The binder covers a mixed surface on a DUF4442 domain-containing protein from Halochromatium glycolicum: a cluster of positive charges, an adjoining face of beta strands, and a largely nonpolar helix.

Target sequence: MAPPLQPLQLVRVSMEITSVAFIAQVGITKDRAGRLTLDCDDSVKSHVQTIHSGALFTLAEAASGEALRVRFSALADQVVPVIRDAEITYRQPATSAVTAFPAISDDAIRTFEQRFARKGRATIEVEVEVTDQRGVVVCSGRFKWLVWEQSTTVGVSGGSAGPLPSLGPLRIASDIARDAPDDAA

Starting binder sequence: SKNERRYIRILIAIIEKLIELREKGVTDDDELKEELMEAGKKKIEEDEPDEEDTEDDNEFLEYLAGMFIQLFVKYDNEFLKKAKEKLEKELQ

Predicted starting complex, target first:
Amino acid sequence: MAPPLQPLQLVRVSMEITSVAFIAQVGITKDRAGRLTLDCDDSVKSHVQTIHSGALFTLAEAASGEALRVRFSALADQVVPVIRDAEITYRQPATSAVTAFPAISDDAIRTFEQRFARKGRATIEVEVEVTDQRGVVVCSGRFKWLVWEQSTTVGVSGGSAGPLPSLGPLRIASDIARDAPDDAA
Amino acid sequence: SKNERRYIRILIAIIEKLIELREKGVTDDDELKEELMEAGKKKIEEDEPDEEDTEDDNEFLEYLAGMFIQLFVKYDNEFLKKAKEKLEKELQ
Repeated sequence: MAPPLQPLQLVRVSMEITSVAFIAQVGITKDRAGRLTLDCDDSVKSHVQTIHSGALFTLAEAASGEALRVRFSALADQVVPVIRDAEITYRQPATSAVTAFPAISDDAIRTFEQRFARKGRATIEVEVEVTDQRGVVVCSGRFKWLVWEQSTTVGVSGGSAGPLPSLGPLRIASDIARDAPDDAA
Repeated sequence: SKNERRYIRILIAIIEKLIELREKGVTDDDELKEELMEAGKKKIEEDEPDEEDTEDDNEFLEYLAGMFIQLFVKYDNEFLKKAKEKLEKELQ
């Protein structure tokens, strides 16, 4: 029935983060320096008229992933990044627009590059500080990402019948379900 | 690639264990997760005997096990056997 997965459904890691539907819906945008920002709008305010902690978390997590995408842009089409752990501390109420400032230590970069090159998988931790327009840190966190090499056959090419790159078990299960006959037998 | 084939073998090992556990009637998610992670770990030890044993492998295996447990809800063992066969063909 339907053709193979379209390029739009195989949105690669290189996709602009602010075009991700959930990120856009929260209202996260980029400033002129490319940093992720969030206004203190009614759509994200808590019952006490400050930016909701969930929106702050979303901003910090998105910034951590964006930092990885930028730093490892040469890998963007070849990897699957997933968040595995997060610690966040809410330090001050956020009563105005906020900006996320991610950082990845040199040691974290070196360790990730070594392990990923050898095994095709590694974790990496990104630290994020979120500040308001006065420079007050409203929250800070550490985000551990798992990154692994997305499987590619020799030319997941149109010439080979191999599966398209996917998120592992879900992709393979989806392919098989699509090929199954309609009846229950 | 070498890492792609290792990944596929890890997936096969986890599917085989899931089929086995379901045939034994295991339904506790914590028990399923532990057993699936152990199956994956054994495959890593077989295929990567000289590589550094890191917490990264535990994170990787935990993520995969969780995903396979979710598939347990949707798919019976016949479906899982077909998935295994498809993966085995990719190793050929």

The binder's third helix spans this surface. Its acidic residues meet target Arg115, Lys119, Arg121, Arg84 and Lys144, and its aromatic rings lie over target Leu146 and Trp148. Its far end joins the fourth helix against the target helix running from Pro169 to Ala177, while the first helix lies near target Gly120 and Ser151.

All structures and outcomes here come from model predictions, and none from experiment. Each design is compared with the reference, the best design so far, which at first is the starting binder.

## Design 1: M67L/F68R

M67L/F68R is computed to be strongly unfavorable. In the reference, both third-helix residues rest against target Pro169, and Met67 also reaches target Leu170. The variant cannot be placed reliably. Putting a charged arginine against a proline ring is a plausible cause, though the leucine may contribute.

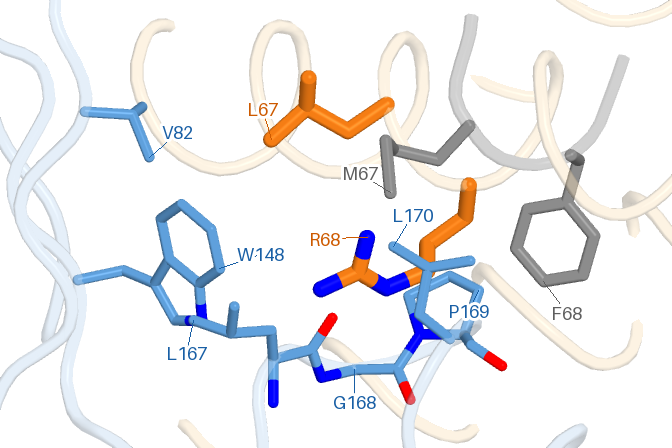
M67L/F68R laid onto the earlier pose near target Pro169 and Leu170, with old side chains gray, new ones orange and target residues blue. Here and below, any dashes link polar atoms that lie close in one sampled model; only those that persist from model to model count as bonds in the text.

## Design 2: D57Q/K86Y

With D57Q/K86Y, the modelled interaction gets weaker. Binder Asp57 forms salt bridges with target Lys119 and Arg121, whereas neutral Gln57 holds no lasting contact. On the fourth helix, Lys86 pairs with target Asp175, but Tyr86 only brushes that area. Both edits remove charge pairing, so either could account for the loss.

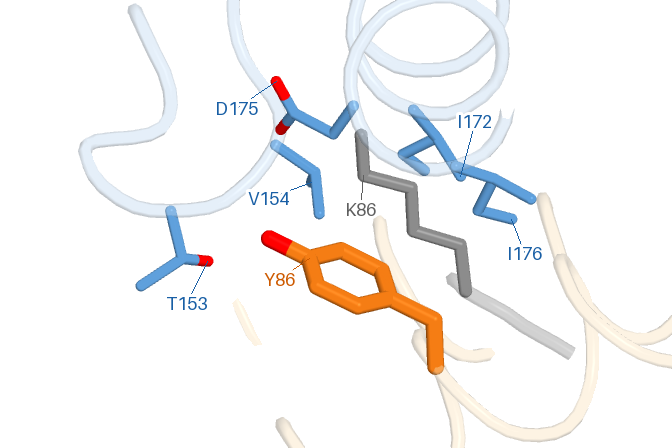
K86Y beside target Thr153, Ile172 and Asp175.

## Design 3: D56Y/D57Y

The pair D56Y/D57Y makes the modelled interaction much weaker. Binder Asp56 normally pairs with target Arg115 and hydrogen bonds to both the backbone and side chain of target Thr123. Tyrosines here and at 57 replace compact negative charges with bulky neutral rings, which probably explains why no dependable binding arrangement emerges.

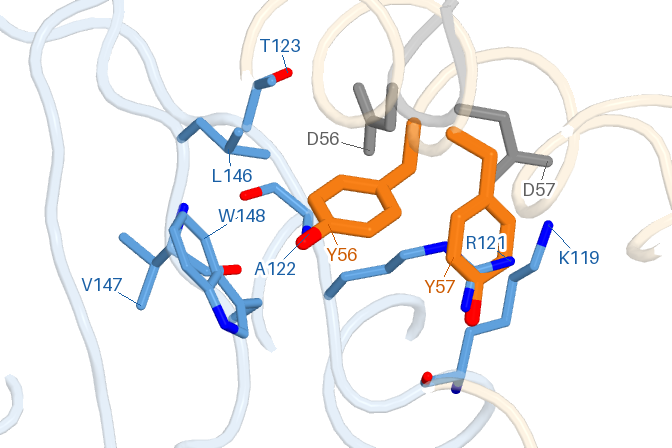
D56Y/D57Y laid onto the earlier pose near target Lys119, Arg121 and Thr123.

## Design 4: E48K/E90V

E48K/E90V is computed to be unfavorable. Glu48, in a binder loop, forms salt bridges with target Lys119 and Arg121, while Lys48 finds no stable partner. Val90 gains contact with target Thr153 where Glu90 had none to speak of. That gain seems too small to offset turning a positive charge toward the basic cluster.

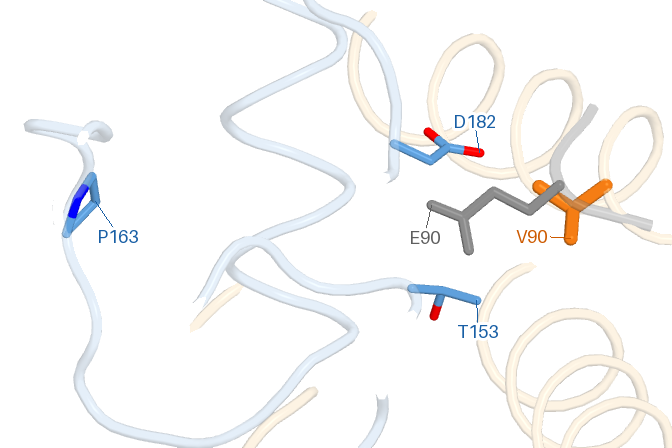
E90V near target Thr153.

## Design 5: D56E/Y63D

For D56E/Y63D the computed outcome is very unfavorable, and the binder's position becomes uncertain. Glu56 keeps its charge, but the longer chain may miss the hydrogen bonds to target Thr123. Asp63 removes a ring that covers target Val82, Arg84, Leu146 and Trp148 and puts a charge on this mostly nonpolar patch. The two effects cannot be separated.

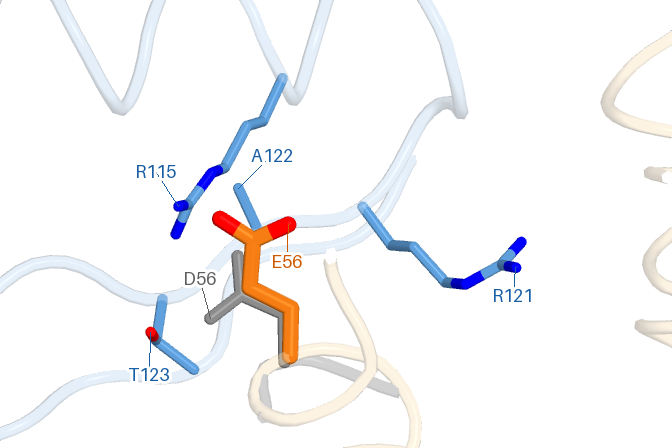
D56E laid onto the earlier pose near target Arg115 and Thr123.

## Design 6: R6E/I44K

The modelled interaction gets much weaker with R6E/I44K. Binder Arg6 and Ile44 only graze target Arg118 and Arg121, respectively. Glu6 gains a salt bridge to target Arg121, but Lys44, on the second helix, sits close to the like charge of target Lys119, and binder Glu48 loses its bridge to that lysine. Repulsion plausibly outweighs the new pairing.

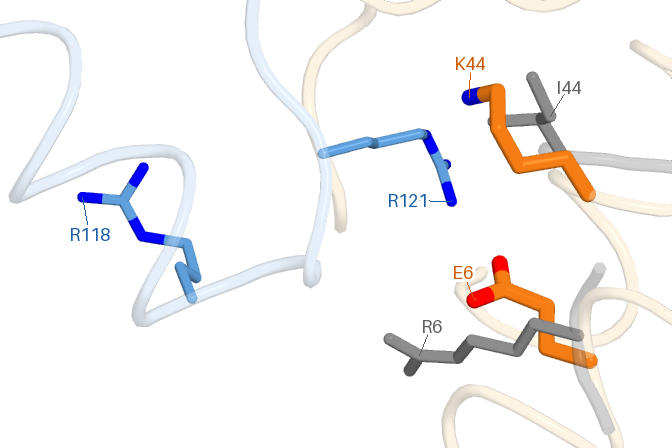
R6E/I44K near target Arg118 and Arg121.

## Design 7: F79L/L87F

F79L/L87F leaves the modelled interaction about the same. On the fourth helix, Phe79 lies against target Ala173, Ile176 and Ala177, while Leu79 just skims target Ile176 and Ala180. Phe87 contacts target Ile172 as Leu87 does. The ring at 79 appears dispensable, unless the larger residue at 87 compensates.

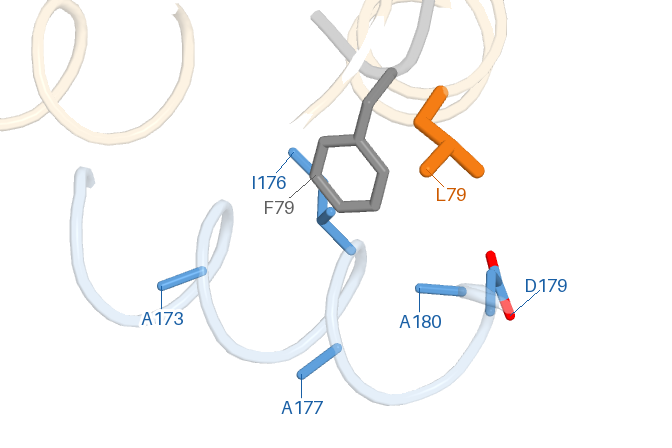
F79L beside target Ala173, Ile176 and Ala180.

## Design 8: E52N/F79N

E52N/F79N is computed to be roughly neutral. Binder Glu52 gives up a salt bridge to target Arg115 and a backbone hydrogen bond to target Lys119, and neither new asparagine keeps a steady contact. However, neighboring binder Asp53 now pairs with target Arg115 and Arg118, suggesting that the acidic loop can swap partners. The starting binder remains the reference.

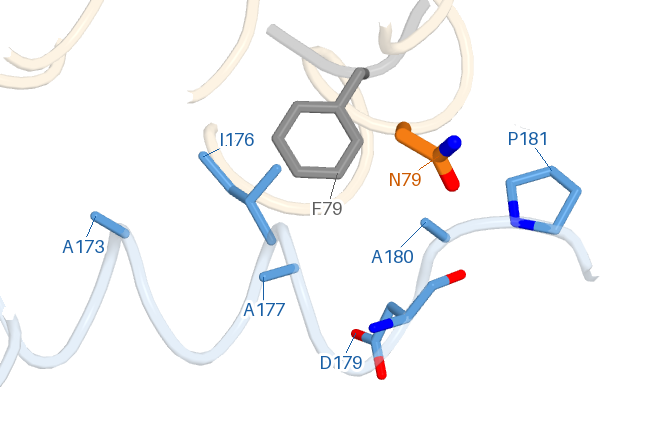
F79N near target Ala173, Ile176 and Ala177.

## Design 9: D56N/L64A

D56N/L64A gives a far weaker modelled interaction, with no trustworthy placement of the binder. Asn56 is about the size of aspartate but cannot form its salt bridge with target Arg115. Ala64 shortens a side chain that leans on target Pro169. Lost charge, lost packing or both could be responsible.

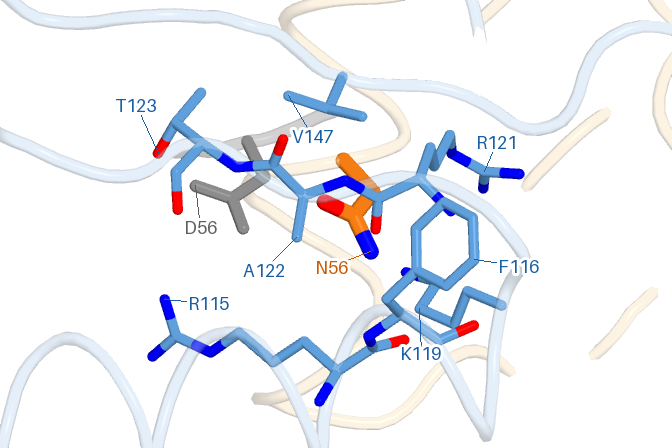
D56N laid onto the earlier pose near target Arg115 and Thr123.

## Design 10: Y7N/A83M

With Y7N/A83M, the modelled interaction gets stronger. On the first helix, Tyr7 simply rests against target Ser151. The smaller Asn7 hydrogen bonds to target Arg121 and the backbone of target Gly120 and Glu149, and also touches target Trp148.

On the fourth helix, Ala83 hardly reaches the target, whereas Met83 fits against target Pro169, Ile172, Ala173 and Ile176. A long, flexible nonpolar chain is well suited to filling that space. Either edit may help, and both are carried into the new reference.

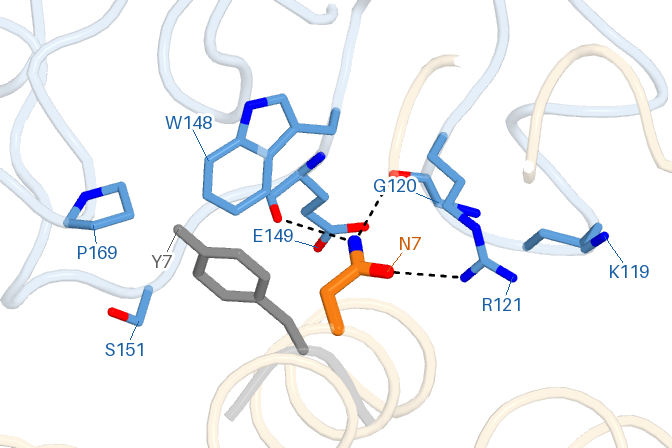
Y7N among target Gly120, Arg121, Trp148 and Glu149.

## Design 11: N7R/E62D

N7R/E62D produces no clear change in the modelled interaction. Binder Arg7 lies against target Glu149 without the hydrogen bonds of Asn7. Asp62 forms a salt bridge with target Arg84, which Glu62 only grazes in this reference. The changes may cancel, or those hydrogen bonds may matter less than they appear to. Neither edit is kept.

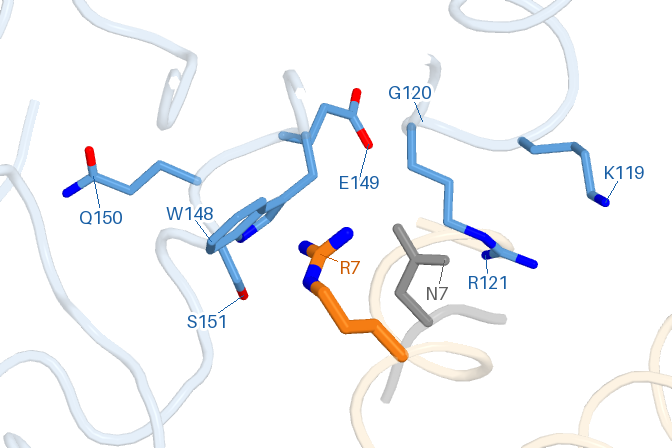
N7R near target Trp148 and Glu149.

## Design 12: N7L/M83A

N7L/M83A is computed to be unfavorable. Binder Leu7 retains contact with target Trp148 but cannot hydrogen bond through its side chain, and Ala83 retreats to a faint touch on target Ile176. Since design 11 loses the Asn7 bonds at no net cost, removing Met83 is the likelier cause, although no design isolates it.

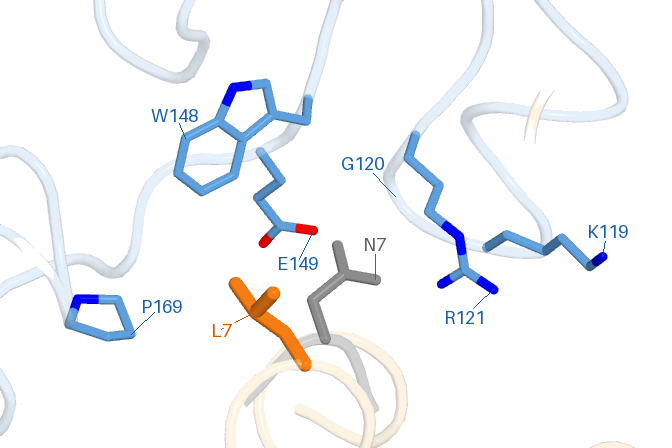
N7L near target Arg121 and Trp148.

## Design 13: E52D/E90D

The modelled interaction is essentially unchanged by E52D/E90D. Binder residue 52 only brushes target Lys119 in either form. Asp90 keeps the contact that Glu90 now makes with target Thr153 and adds a hydrogen bond to target Ser151. Shortening these peripheral acids seems to matter little, and the reference stays.

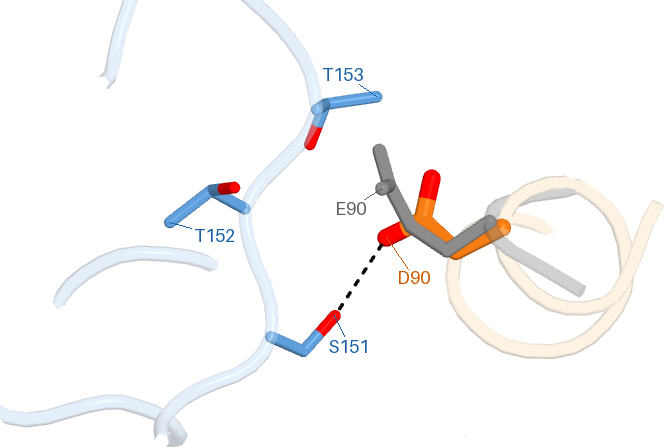
E90D beside target Ser151 and Thr153.

## Design 14: D53F/M67E

D53F/M67E is computed to be favorable. Binder Glu67 keeps the packing of Met67 against target Pro169 and Leu170 and adds a hydrogen bond to the Leu170 backbone. Backbone NH groups at the start of a helix often lack partners, so a carboxylate can suit this otherwise nonpolar spot.

Loop residue 53 has no persistent target contact before or after, so contacts reveal no role for Phe53. Glu67 is the more plausible contributor, but the two enter the reference together.

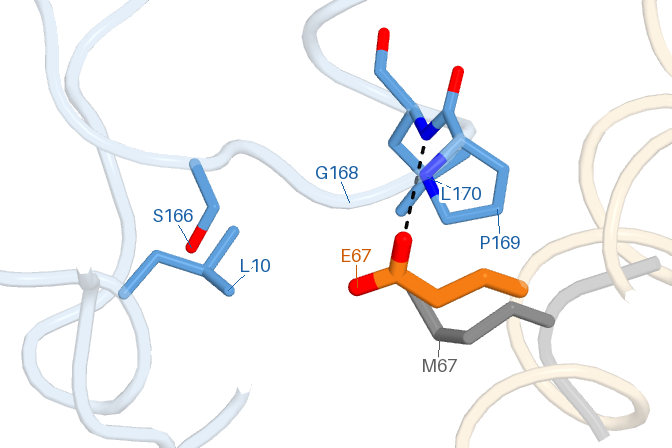
M67E beside target Pro169 and Leu170.

## Design 15: I8K/F79I

For I8K/F79I, the modelled interaction gets stronger. Binder Ile8 has no regular target partner, while Lys8 reaches out to hydrogen bond with target Gln150. Ile79 covers target Ala173, Ile176 and Ala177 just as Phe79 does, and nearby binder Tyr75 and Lys82 gain contacts with the same helix. The new hydrogen bond or a closer fit could explain the gain. Both edits are carried forward.

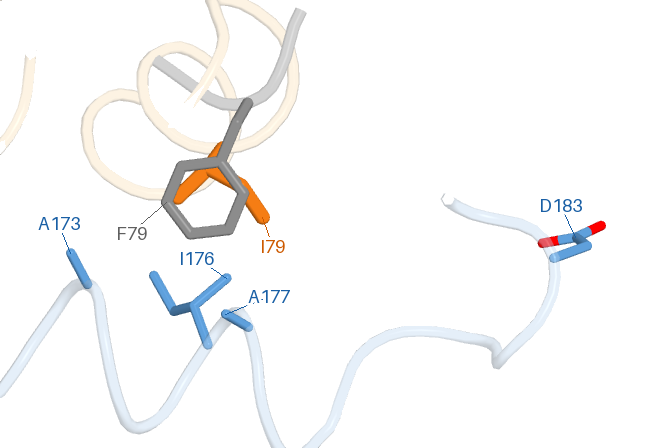
F79I against target Ala173, Ile176 and Ala177.

## Design 16: N3D/K82N

The computed effect of N3D/K82N is unfavorable. Binder Asn3 hydrogen bonds to the backbone of target Ala117, but Asp3 loses that bond and sits near the negative charge of target Glu149. Residue 82 trades contact with target Ile176 for target Leu164. The binder shifts, and its Glu67 loses the hydrogen bond to target Leu170. An added acid apparently fits poorly here, though Asn82 may also drive the shift.

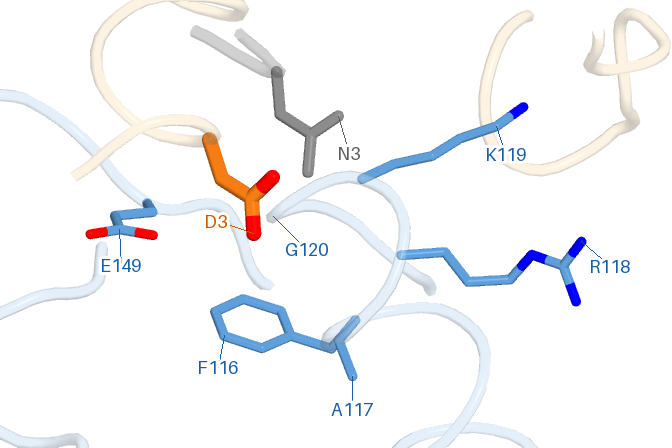
N3D near target Ala117, Lys119 and Glu149.

## Design 17: D56F/E62N

D56F/E62N makes the modelled interaction much weaker, leaving no reliable docked arrangement. Binder Phe56 can neither pair with target Arg115 nor hydrogen bond to target Thr123 through its ring. Glu62 has only a marginal contact with target Arg84 to lose, which points to position 56 as the likelier cause.

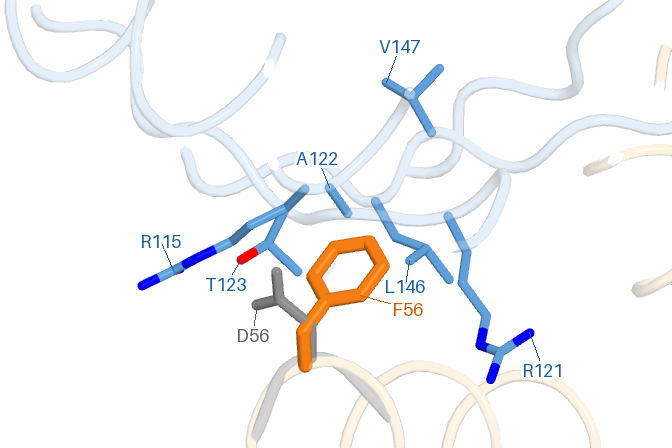
D56F laid onto the earlier pose near target Arg115 and Thr123.

## The final design

Design 15 is the best overall, carrying Y7N/I8K/D53F/M67E/F79I/A83M. Its interface is predicted with confidence, and its modelled interaction is much stronger than that of the starting binder.

Final binder sequence: SKNERRNKRILIAIIEKLIELREKGVTDDDELKEELMEAGKKKIEEDEPDEEFTEDDNEFLEYLAGEFIQLFVKYDNEILKKMKEKLEKELQ

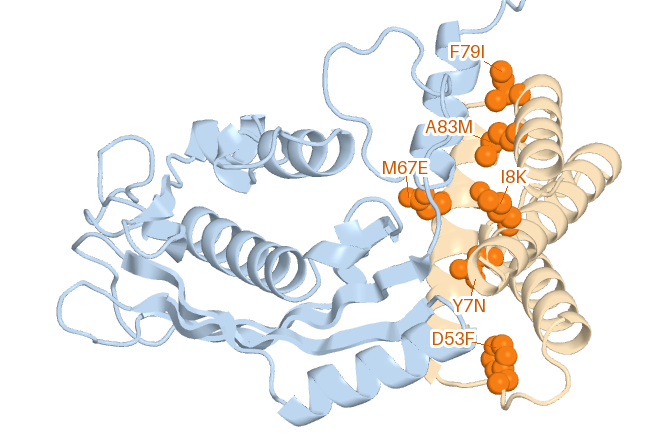
The whole final complex, with the target pale blue, the binder pale orange and side chains that differ from the start as orange spheres.

## What this target wants

The predictions favor acidic side chains facing the target's basic cluster. Binder Asp56, against target Arg115 and Thr123, looks especially important: every design replacing it fares far worse, even with glutamate or asparagine, though each carries a second edit. Binder Glu48 and Asp57 supply further charge pairing, while position 52 is tolerant.

On the strands, the favored designs keep binder Phe60 and Tyr63 over target Leu146 and Trp148. Along the target helix, they use nonpolar Leu64, Phe68 and Met83 around target Pro169, with Glu67 accepting a hydrogen bond from the target Leu170 backbone. Binder position 79 accepts varied side chains, with isoleucine in the best design. On the first helix, polar Asn3, Asn7 and Lys8 supply hydrogen bonds, although Asn7 appears replaceable.

Within the limits of paired edits, the predictions argue against lysine at binder positions 44 or 48, a charge at 63 or 68, an acid at 3, and shrinking the side chains at 64 or 83.